Side-chain replacements in a nanobody against Brochothrix UPF0178 protein BTBSAS_180034

Target, UPF0178 protein BTBSAS_180034: MFNGRSYPAVTDVIVDADACPVKEEVAEIAANFNIPVVYVASYNHFSINRSGNWVYVDTMKEAADMKIVNLAKRTTLVITQDIGLASLLLAKAALVINQYGVIYDENTIDGSLERRYLAAKQRRQGVHSKGPKAFTFENRLDFKKRFVSYLETME

Starting nanobody (VHH): QVQLVETGGGLVQPGGSLRLSCTASGFSISLRLMNWVRQAPGKGLEWLSGITGFLDFTYYADSVKGRFTISRDNAKNTLYLQMNSLQPDDTAVYFCARGGGPFSGFDFGYWGQGTQVTVSS

Here is the predicted structure of the unmutated complex.
């Protein structure tokens, strides 16, 4: 049984670039499709030698979120690890995906918020959860496979 | 005009093999995500496999992984599905389709008339 959603043709990509592990993969693949990419980052992460189209904002977290929401269009694909930002973008962008290339939807967002709440509660109670795993070569390959497929489904 | 024509279907015994072909005209299959889907009697469409134009990534539904292999011949502008270890529940009309995919929705803009595969003793 197939139950996918139709998406508008992607015309641009925005990367929530603070802590994004796939910036290079995005640039390489989007260039093949002649799709522009904008990387949004805080000034905390400024680097003189970065390539690509970078937009820097104040160090407050809300500044980056606001900038991405303002830049995103109905035809934009947004890449972010931030579940709160993804929630804001569901009705605005064509697609919102995480660093693994997995699409955010209302079901995945609700589950992720609950996990964040439970993890925070456990830390206040002295229960330590394991930190996030390192971002592997297989994670990069999975991201690439998904990202290419999203860009090649356009008619 | 874009056209997709499937061939290679037929009657086969359980455990048997078939190779389906899909010849495309009006575009190059090397530049597009191409898919195989099927429709069994009285059921909806089931996506089976896909292959990307860029980097040749392949994807398989769990129901066919290990038994079916997607490939293409860019010189002949032809997509293939090699089907092994066929069972009666693989009986269906098989279609090739352009666009869509397992992760982004199955909004296929172009697909063929299909070819019948029947697996029966």
């Amino acid at each position: 049984m197939f139950n996918g959603r139709s998406y508008p043709a992607v015309t641009d990509v925005i990367v929530d670039a603070d802590a994004c592990p796939v910036k290079e993969e995005v640039a390489e693949i989007a260039a093949n499709f002649n799709i522009p990419v904008v990387y949004v980052a805080s000034y905390n992460h400024f680097s003189i030698n970065r390539s690509g189209n970078w937009v820097y904002v104040d160090t407050m977290k809300e500044a980056a979120d606001m900038k991405i929401v303002n830049l995103a269009k109905r035809t934009t694909l947004v890449i972010t690890q931030d579940i709160g930002l993804a929630s804001l973008l569901l009705a605005k962008a064509a697609l919102v995906i995480n660093q693994y290339g997995v699409i955010y939807d209302e079901n995945t967002i609700d589950g992720s918020l609950e996990r964040r709440y439970l993890a925070a509660k456990q830390r206040r109670q002295g229960v330590h959860s394991k930190g996030p795993k390192a971002f592997t070569f297989e994670n990069r390959l999975d991201f690439k496979k998904r990202f290419v497929s999203y860009l090649e489904t356009m008619e | 005009q874009v056209q997709l024509v499937e061939t290679g279907g037929g009657l086969v015994q359980p455990g048997g093999s078939l190779r389906l072909s899909c010849t495309a005209s009006g575009f190059s299959i090397s530049l597009r995500l191409m898919n195989w889907v099927r429709q069994a009697p009285g059921k909806g469409l089931e996506w089976l496999s896909g292959i990307t134009g860029f980097l040749d990534f392949t994807y398989y539904a769990d129901s066919v992984k290990g038994r079916f292999t997607i490939s293409r011949d860019n010189a002949k502008n032809t997509l293939y599905l090699q089907m092994n270890s066929l069972q009666p529940d693989d009986t269906a009309v098989y279609f090739c389709a352009r666009g869509g995919g397992p992760f982004s929705g199955f909004d296929f803009g172009y697909w063929g008339q299909g070819t019948q595969v029947t697996v029966s003793s």

The site centred on the target's last helix, including Leu141 to Thr153, and the tail ending at Glu155. Flanking it were a helical patch of target residues Ile29, Asn32 and Phe33, and the N-terminal loop, Met1 to Tyr7. The binder's CDR2 lay against the last helix and the patch, CDR1 met the helix's end, and CDR3 reached across to the N-terminal loop.

Numbering is sequential along each chain and follows no antibody scheme. All structures and binding outcomes here were computed, and none came from an assay.

1. The first step made the replacements Gly53Lys/Gly99Arg in the starting design. Binder Gly53 had hydrogen-bonded through its backbone to target Glu152, while Gly99 had no steady partner. The variant was predicted to bind far less strongly and was set aside. No reliable pose emerged, but long side chains may have crowded the loops or disfavoured backbone shapes open to glycine.

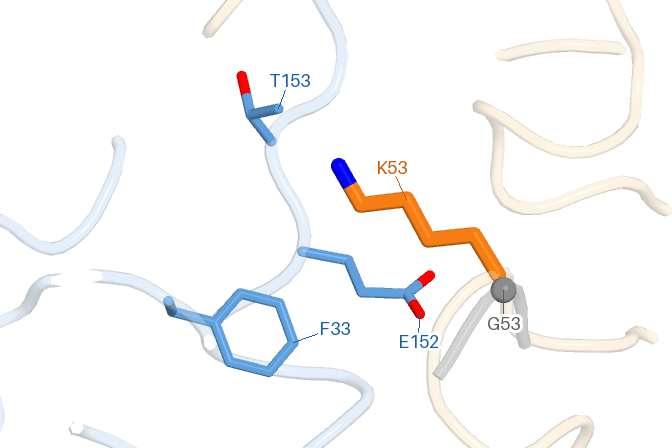
Gly53Lys is shown near target Phe33, Glu152 and Thr153, with the old residue gray, the new one orange and the target's residues blue. These views use one predicted model apiece and draw its polar contacts as dashes; some don't hold up in repeat predictions, and the text doesn't count them.

2. Arg32Asn/Leu33Asn altered CDR1, where Arg32 had formed a salt bridge with target Glu155 and the Leu33 backbone had bonded to target Glu152. With this pair, engagement was predicted to be severely impaired. The complex could not be modelled with confidence. Short, neutral asparagine supplies neither a positive charge nor leucine's nonpolar bulk, and either loss could have mattered.

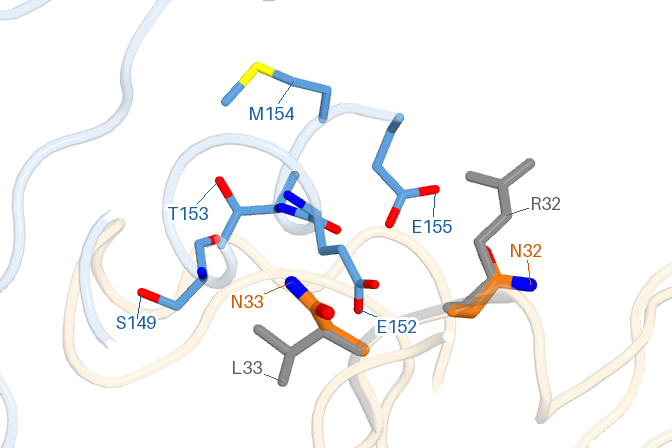
Arg32Asn/Leu33Asn is overlaid on the earlier pose beside target Ser149, Glu152 and Glu155.

3. Gly53Asn/Gly99Lys revisited the two glycines, of which only Gly53 had a steady contact, with target Glu152. Swapping these in left a much weaker predicted binder with no dependable pose. A second, different pair of side chains suggested that at least one position needed glycine's small size or flexibility.

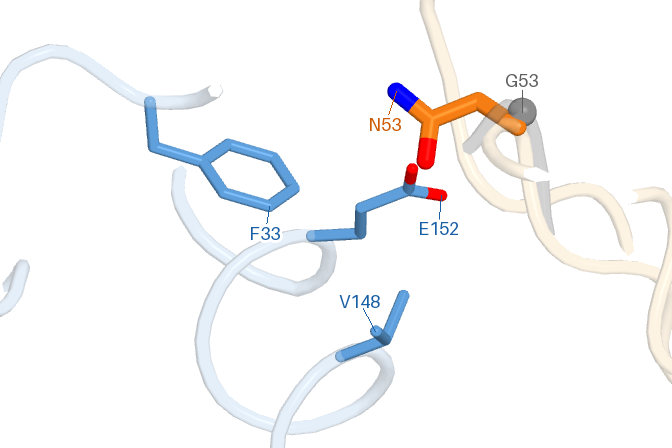
Gly53Asn is overlaid on the earlier pose near target Phe33, Val148 and Glu152.

4. Next came Phe54Lys/Gly99Thr/Ser104Val. Binder Phe54 had nestled among target Ile29, Asn32, Phe33 and Val148, Ser104 had rested against target Tyr7 and Tyr150, and Gly99 had no lasting contact. This variant was expected to bind much less strongly, and its placement was uncertain. A charge in the largely hydrophobic patch was a plausible cost, though the three effects could not be separated.

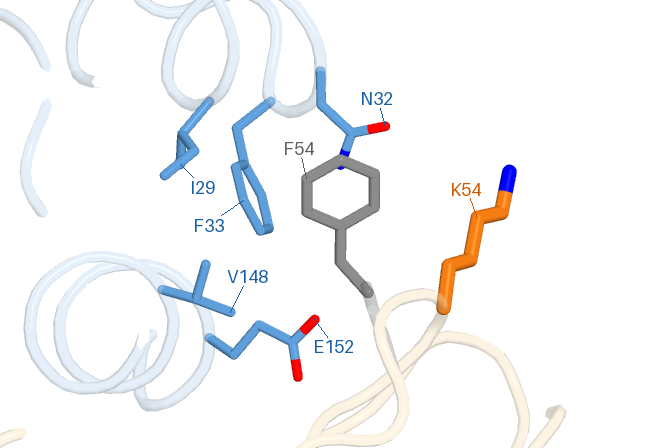
Phe54Lys is overlaid on the earlier pose among target Ile29, Asn32, Phe33 and Val148.

5. Phe103Leu/Ser104Arg changed two CDR3 neighbours that shared target Tyr150, with Phe103 also touching target Arg146 and Ser104 target Tyr7. Once the binder took these on, its modelled engagement was impaired. No trustworthy contacts could be read. Leucine may have covered the helix less well than a flat ring, or arginine may have been awkward to bury.

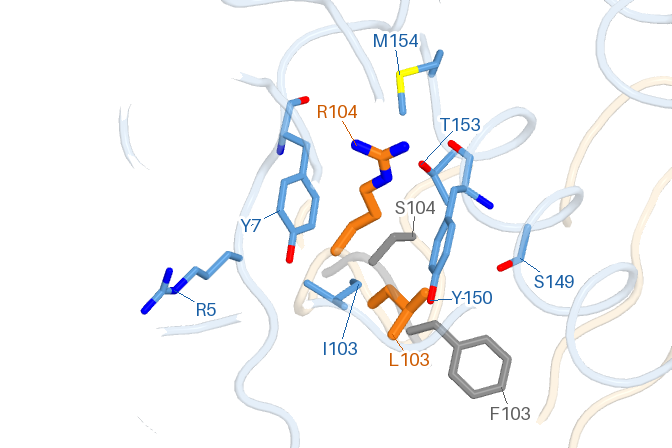
Phe103Leu/Ser104Arg is overlaid on the earlier pose near target Tyr7, Ser149 and Tyr150.

6. Gly53Arg/Phe57Val/Tyr59Phe lay wholly in CDR2. Gly53 had bonded to target Glu152, Phe57 had covered target Leu141, Lys144, Lys145 and Val148, and Tyr59 had hydrogen-bonded to the target Lys145 backbone. The swap gave a far weaker binder in the prediction, without a settled pose. Crowding at 53, a lost ring at 57 and a lost hydroxyl at 59 were all possible causes.

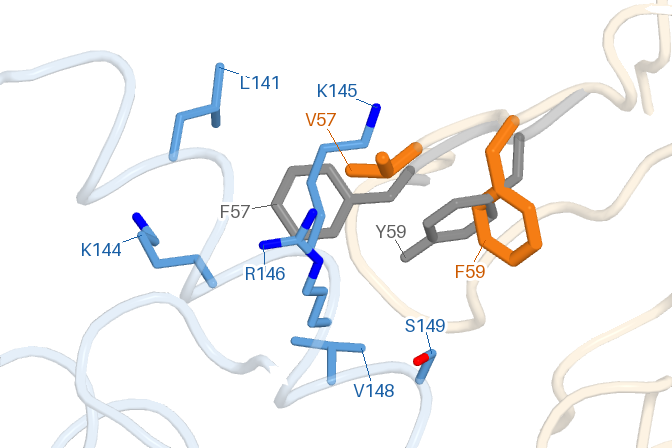
Phe57Val/Tyr59Phe is overlaid on the earlier pose along target Leu141, Lys144, Lys145 and Val148.

7. Phe54His/Phe103Leu exchanged the ring facing the target's Phe33 patch and the ring against target Arg146 and Tyr150. The variant was predicted to bind less strongly. Its pose was unreliable, but histidine is more polar than phenylalanine and leucine is smaller, so either could have reduced hydrophobic packing.

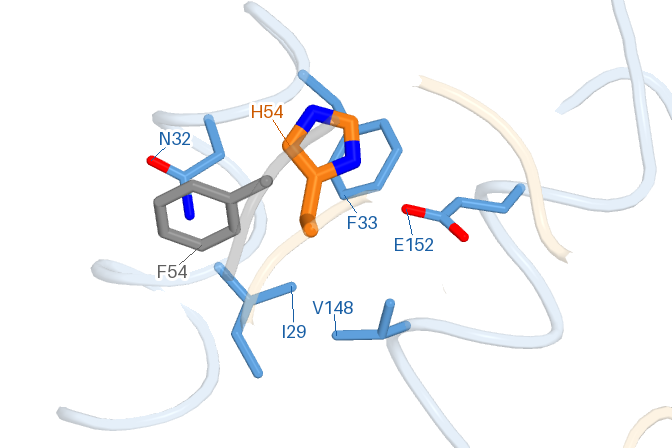
Phe54His is shown with target Ile29, Asn32, Phe33 and Val148.

8. In Thr58His/Tyr59Gln/Ser104Asn, the first two old residues had both hydrogen-bonded to target Lys145, Thr58 through its backbone, while Ser104 had touched target Tyr7 and Tyr150. Taking on this set was expected to impair engagement greatly, and no clear pose resulted. Tyrosine's ring can lie along the nonpolar stem of a lysine, which glutamine may have imitated poorly.

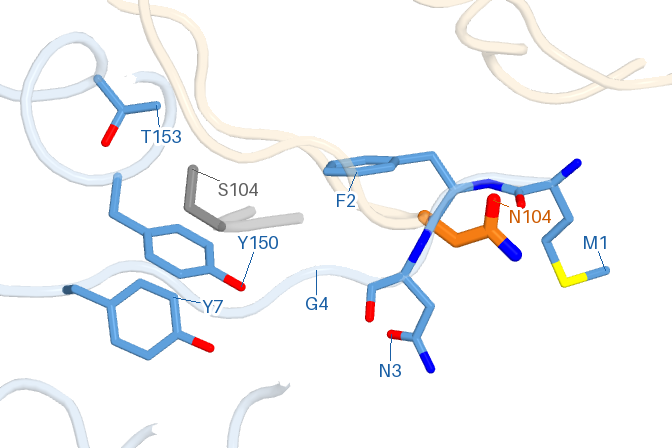
Ser104Asn is overlaid on the earlier pose near target Asn3, Tyr7 and Tyr150.

9. Thr52Ile/Phe106Leu replaced the binder residues leaning on target Val148 and Phe2, respectively. With these swapped in, the nanobody ended up a far weaker predicted binder that could not be placed reliably. Both new side chains were hydrophobic, so shape may have been the difficulty, perhaps too little room for isoleucine against the helix.

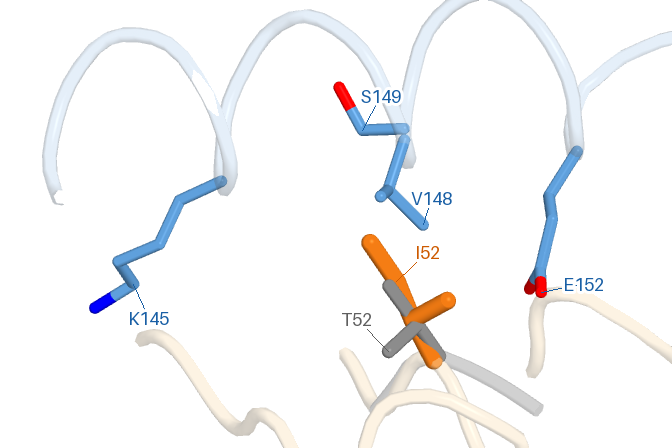
Thr52Ile is overlaid on the earlier pose facing target Val148, Ser149 and Glu152.

10. Gly99Tyr/Gly101Met/Asp107Leu involved CDR3 residues with little direct contact: Asp107 had grazed target Ser6, and the glycines had no steady partners. The variant was computed to bind far less strongly and lacked a credible pose. The old contacts did not explain this, although the glycines may have helped to shape the loop.

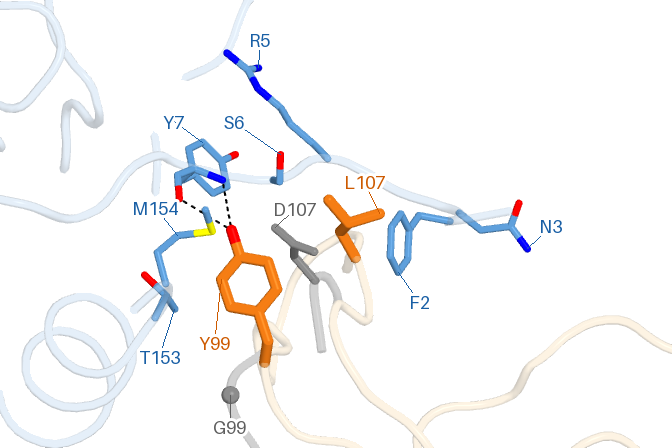
Gly99Tyr/Asp107Leu is shown near target Arg5, Ser6, Tyr7 and Thr153.

11. Thr52Gln/Phe106Trp put larger side chains at the contacts with target Val148 and Phe2. With both, predicted engagement was much impaired, so the starting design remained the best design so far. The pose was again doubtful. As in step 9, extra bulk at binder position 52 was a possible cause, but position 106 had changed both times.

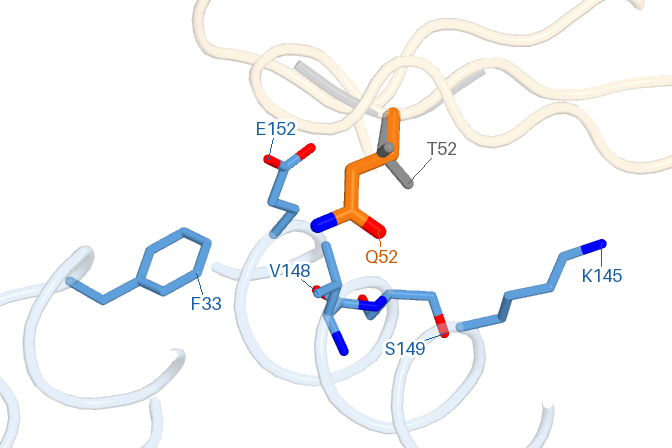
Thr52Gln is overlaid on the earlier pose near target Phe33, Val148 and Glu152.

12. Phe106Ala/Tyr110Ile removed two rings, one resting on target Phe2 and the other just brushing target Glu155. Swapping these in gave a stronger predicted binder, which became the best design so far. Ala106 touched target Tyr7, and Ile110 had no steady partner. Binder Trp47 now met target Phe2, while the backbones of binder Gly100 and Gly105 hydrogen-bonded to target Thr153 and Asn3, respectively. CDR3 seemed to have resettled, though neither replacement could be credited alone.

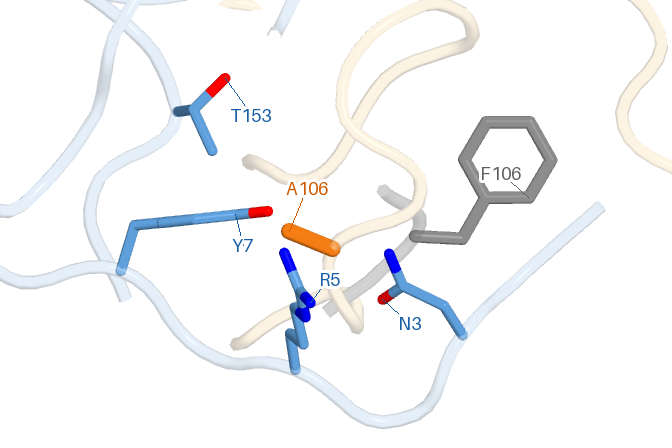
Phe106Ala is shown near target Asn3, Arg5 and Tyr7, with the old binder overlaid on the new pose.

13. Arg32Lys/Ser104Leu/Ala106Phe was applied to that design. There, Arg32 had only skimmed target Glu152 and Met154, Ser104 had contacted target Asn3, Tyr7 and Tyr150, and Ala106 had touched target Tyr7. The variant was predicted to bind more strongly and was carried forward. Lys32 formed a salt bridge with target Glu155, Phe106 returned to target Phe2, and Leu104 reached target Tyr7, Leu95, Tyr150, Thr153 and Met154. Binder Phe103 also gained target Ser149. The fuller nonpolar packing and the charge pair apparently outweighed the losses, which included both backbone bonds gained at Gly100 and Gly105.

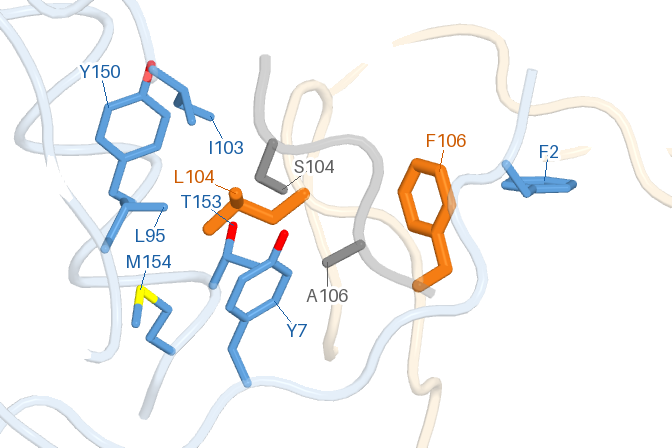
Ser104Leu/Ala106Phe is shown with target Phe2, Tyr7, Leu95, Tyr150 and Met154.

14. Leu33Met/Phe54Val/Phe106Leu exchanged three hydrophobic residues for others. Leu33 had lain against target Ser149 and Glu152, Phe54 in the target's Phe33 patch, and Phe106 on target Phe2. With these, modelled engagement was preserved at about the same level, and the step 13 design was retained. Met33 added a backbone bond to target Glu152, Val54 held the patch except for Ile29, and Leu106 kept target Phe2. Binder Leu31 reached target Phe33, and binder Arg98 took over the Glu155 salt bridge from Lys32. Nonpolar character seemed to matter more here than exact shape.

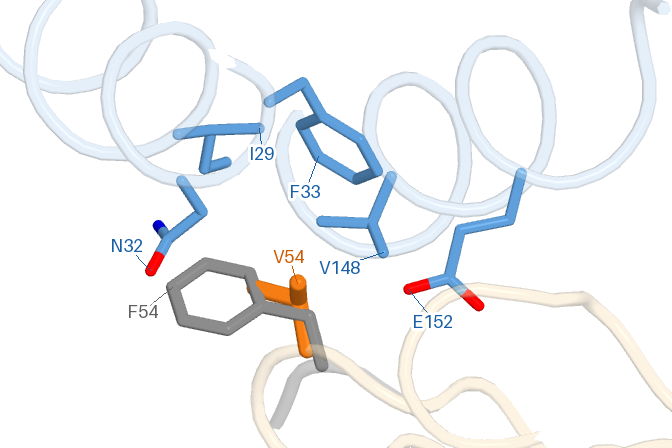
Phe54Val is shown among target Ile29, Asn32, Phe33 and Val148.

15. Leu55Ile/Pro102Leu/Phe103Met followed. Leu55 had lightly touched target Lys144 and Val148, Pro102 had no regular partner, and Phe103 had pressed against target Arg146, Ser149 and Tyr150. The swap left a much weaker computed binder with no convincing pose. Every variant lacking Phe103 had fared worse, suggesting that the ring mattered, though losing proline's rigidity could also have disturbed CDR3.

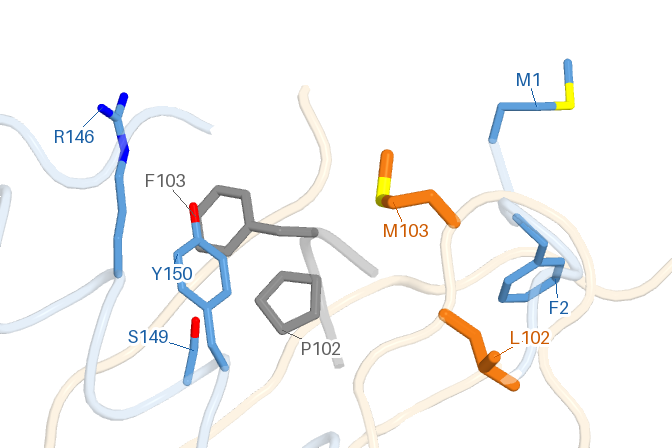
Pro102Leu/Phe103Met is overlaid on the earlier pose near target Phe2, Arg146 and Tyr150.

16. Asp56Leu/Asp107Arg replaced two acidic residues, neither in steady contact with the target in the best design so far. The variant was expected to bind more strongly, and both replacements were kept. Arg107 lay along target Gly4, Arg5 and Ser6 and hydrogen-bonded to the Gly4 backbone, while Leu56 found no partner. Binder Leu31 gained packing with target Phe33, Arg98 a salt bridge with target Glu155, and Phe106 a backbone bond with target Met1. Arginine's reach and hydrogen-bond donors plausibly suited the loop's backbone, but an indirect contribution from position 56 remained possible.

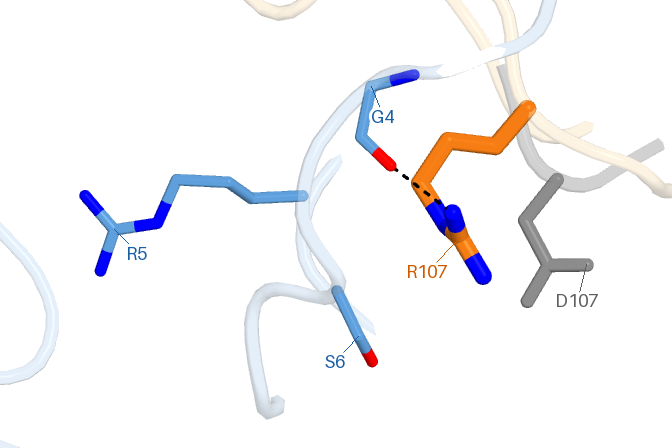
Asp107Arg is shown beside target Gly4, Arg5 and Ser6.

17. Phe57Gly/Leu104Tyr removed the side chain covering target Leu141, Lys144, Lys145 and Val148, and enlarged the one among target Tyr7, Leu95, Tyr150, Thr153 and Met154. With this pair, engagement was predicted to be greatly impaired, and neither was kept. No firm pose was available. Glycine presumably left the helix uncovered, and tyrosine may have been too large for leucine's niche.

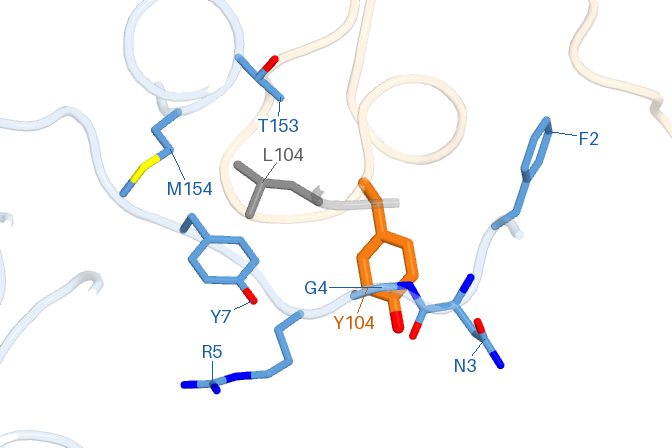
Leu104Tyr is overlaid on the earlier pose near target Tyr7, Thr153 and Met154.

The step 16 design ranked highest in the series and was predicted to bind far better than the start. It differed by Arg32Lys/Asp56Leu/Ser104Leu/Asp107Arg/Tyr110Ile, position 106 having returned to phenylalanine.

Final nanobody: QVQLVETGGGLVQPGGSLRLSCTASGFSISLKLMNWVRQAPGKGLEWLSGITGFLLFTYYADSVKGRFTISRDNAKNTLYLQMNSLQPDDTAVYFCARGGGPFLGFRFGIWGQGTQVTVSS

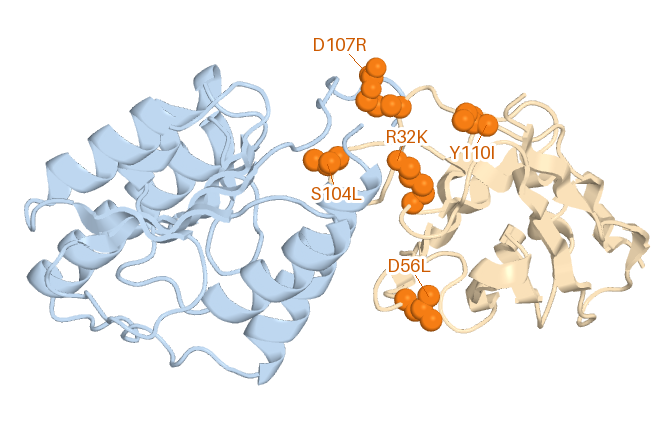
The whole final complex is shown with the target pale blue, the binder pale orange and the side chains that differ from the start as orange spheres.

For this target, the predictions favoured hydrophobic cover along the last helix: rings at binder positions 57, 59 and 103, and leucine at 104, in the niche lined by target Tyr7, Leu95 and Tyr150. Nonpolar side chains suited binder positions 33, 54 and 106, with some latitude in size. Around that core, the predictions favoured positive residues at 32 and 98 facing target Glu155, arginine at 107 along the N-terminal loop, and backbone hydrogen bonds from 33, 53 and 54 to target Glu152 and from 58 to target Lys145.

The predictions disfavoured variants that added side chains at binder Gly53 or Gly99, enlarged Thr52, made position 33 or 54 polar, or removed the rings along the helix. Because every step combined replacements, these position-by-position preferences remained inferences.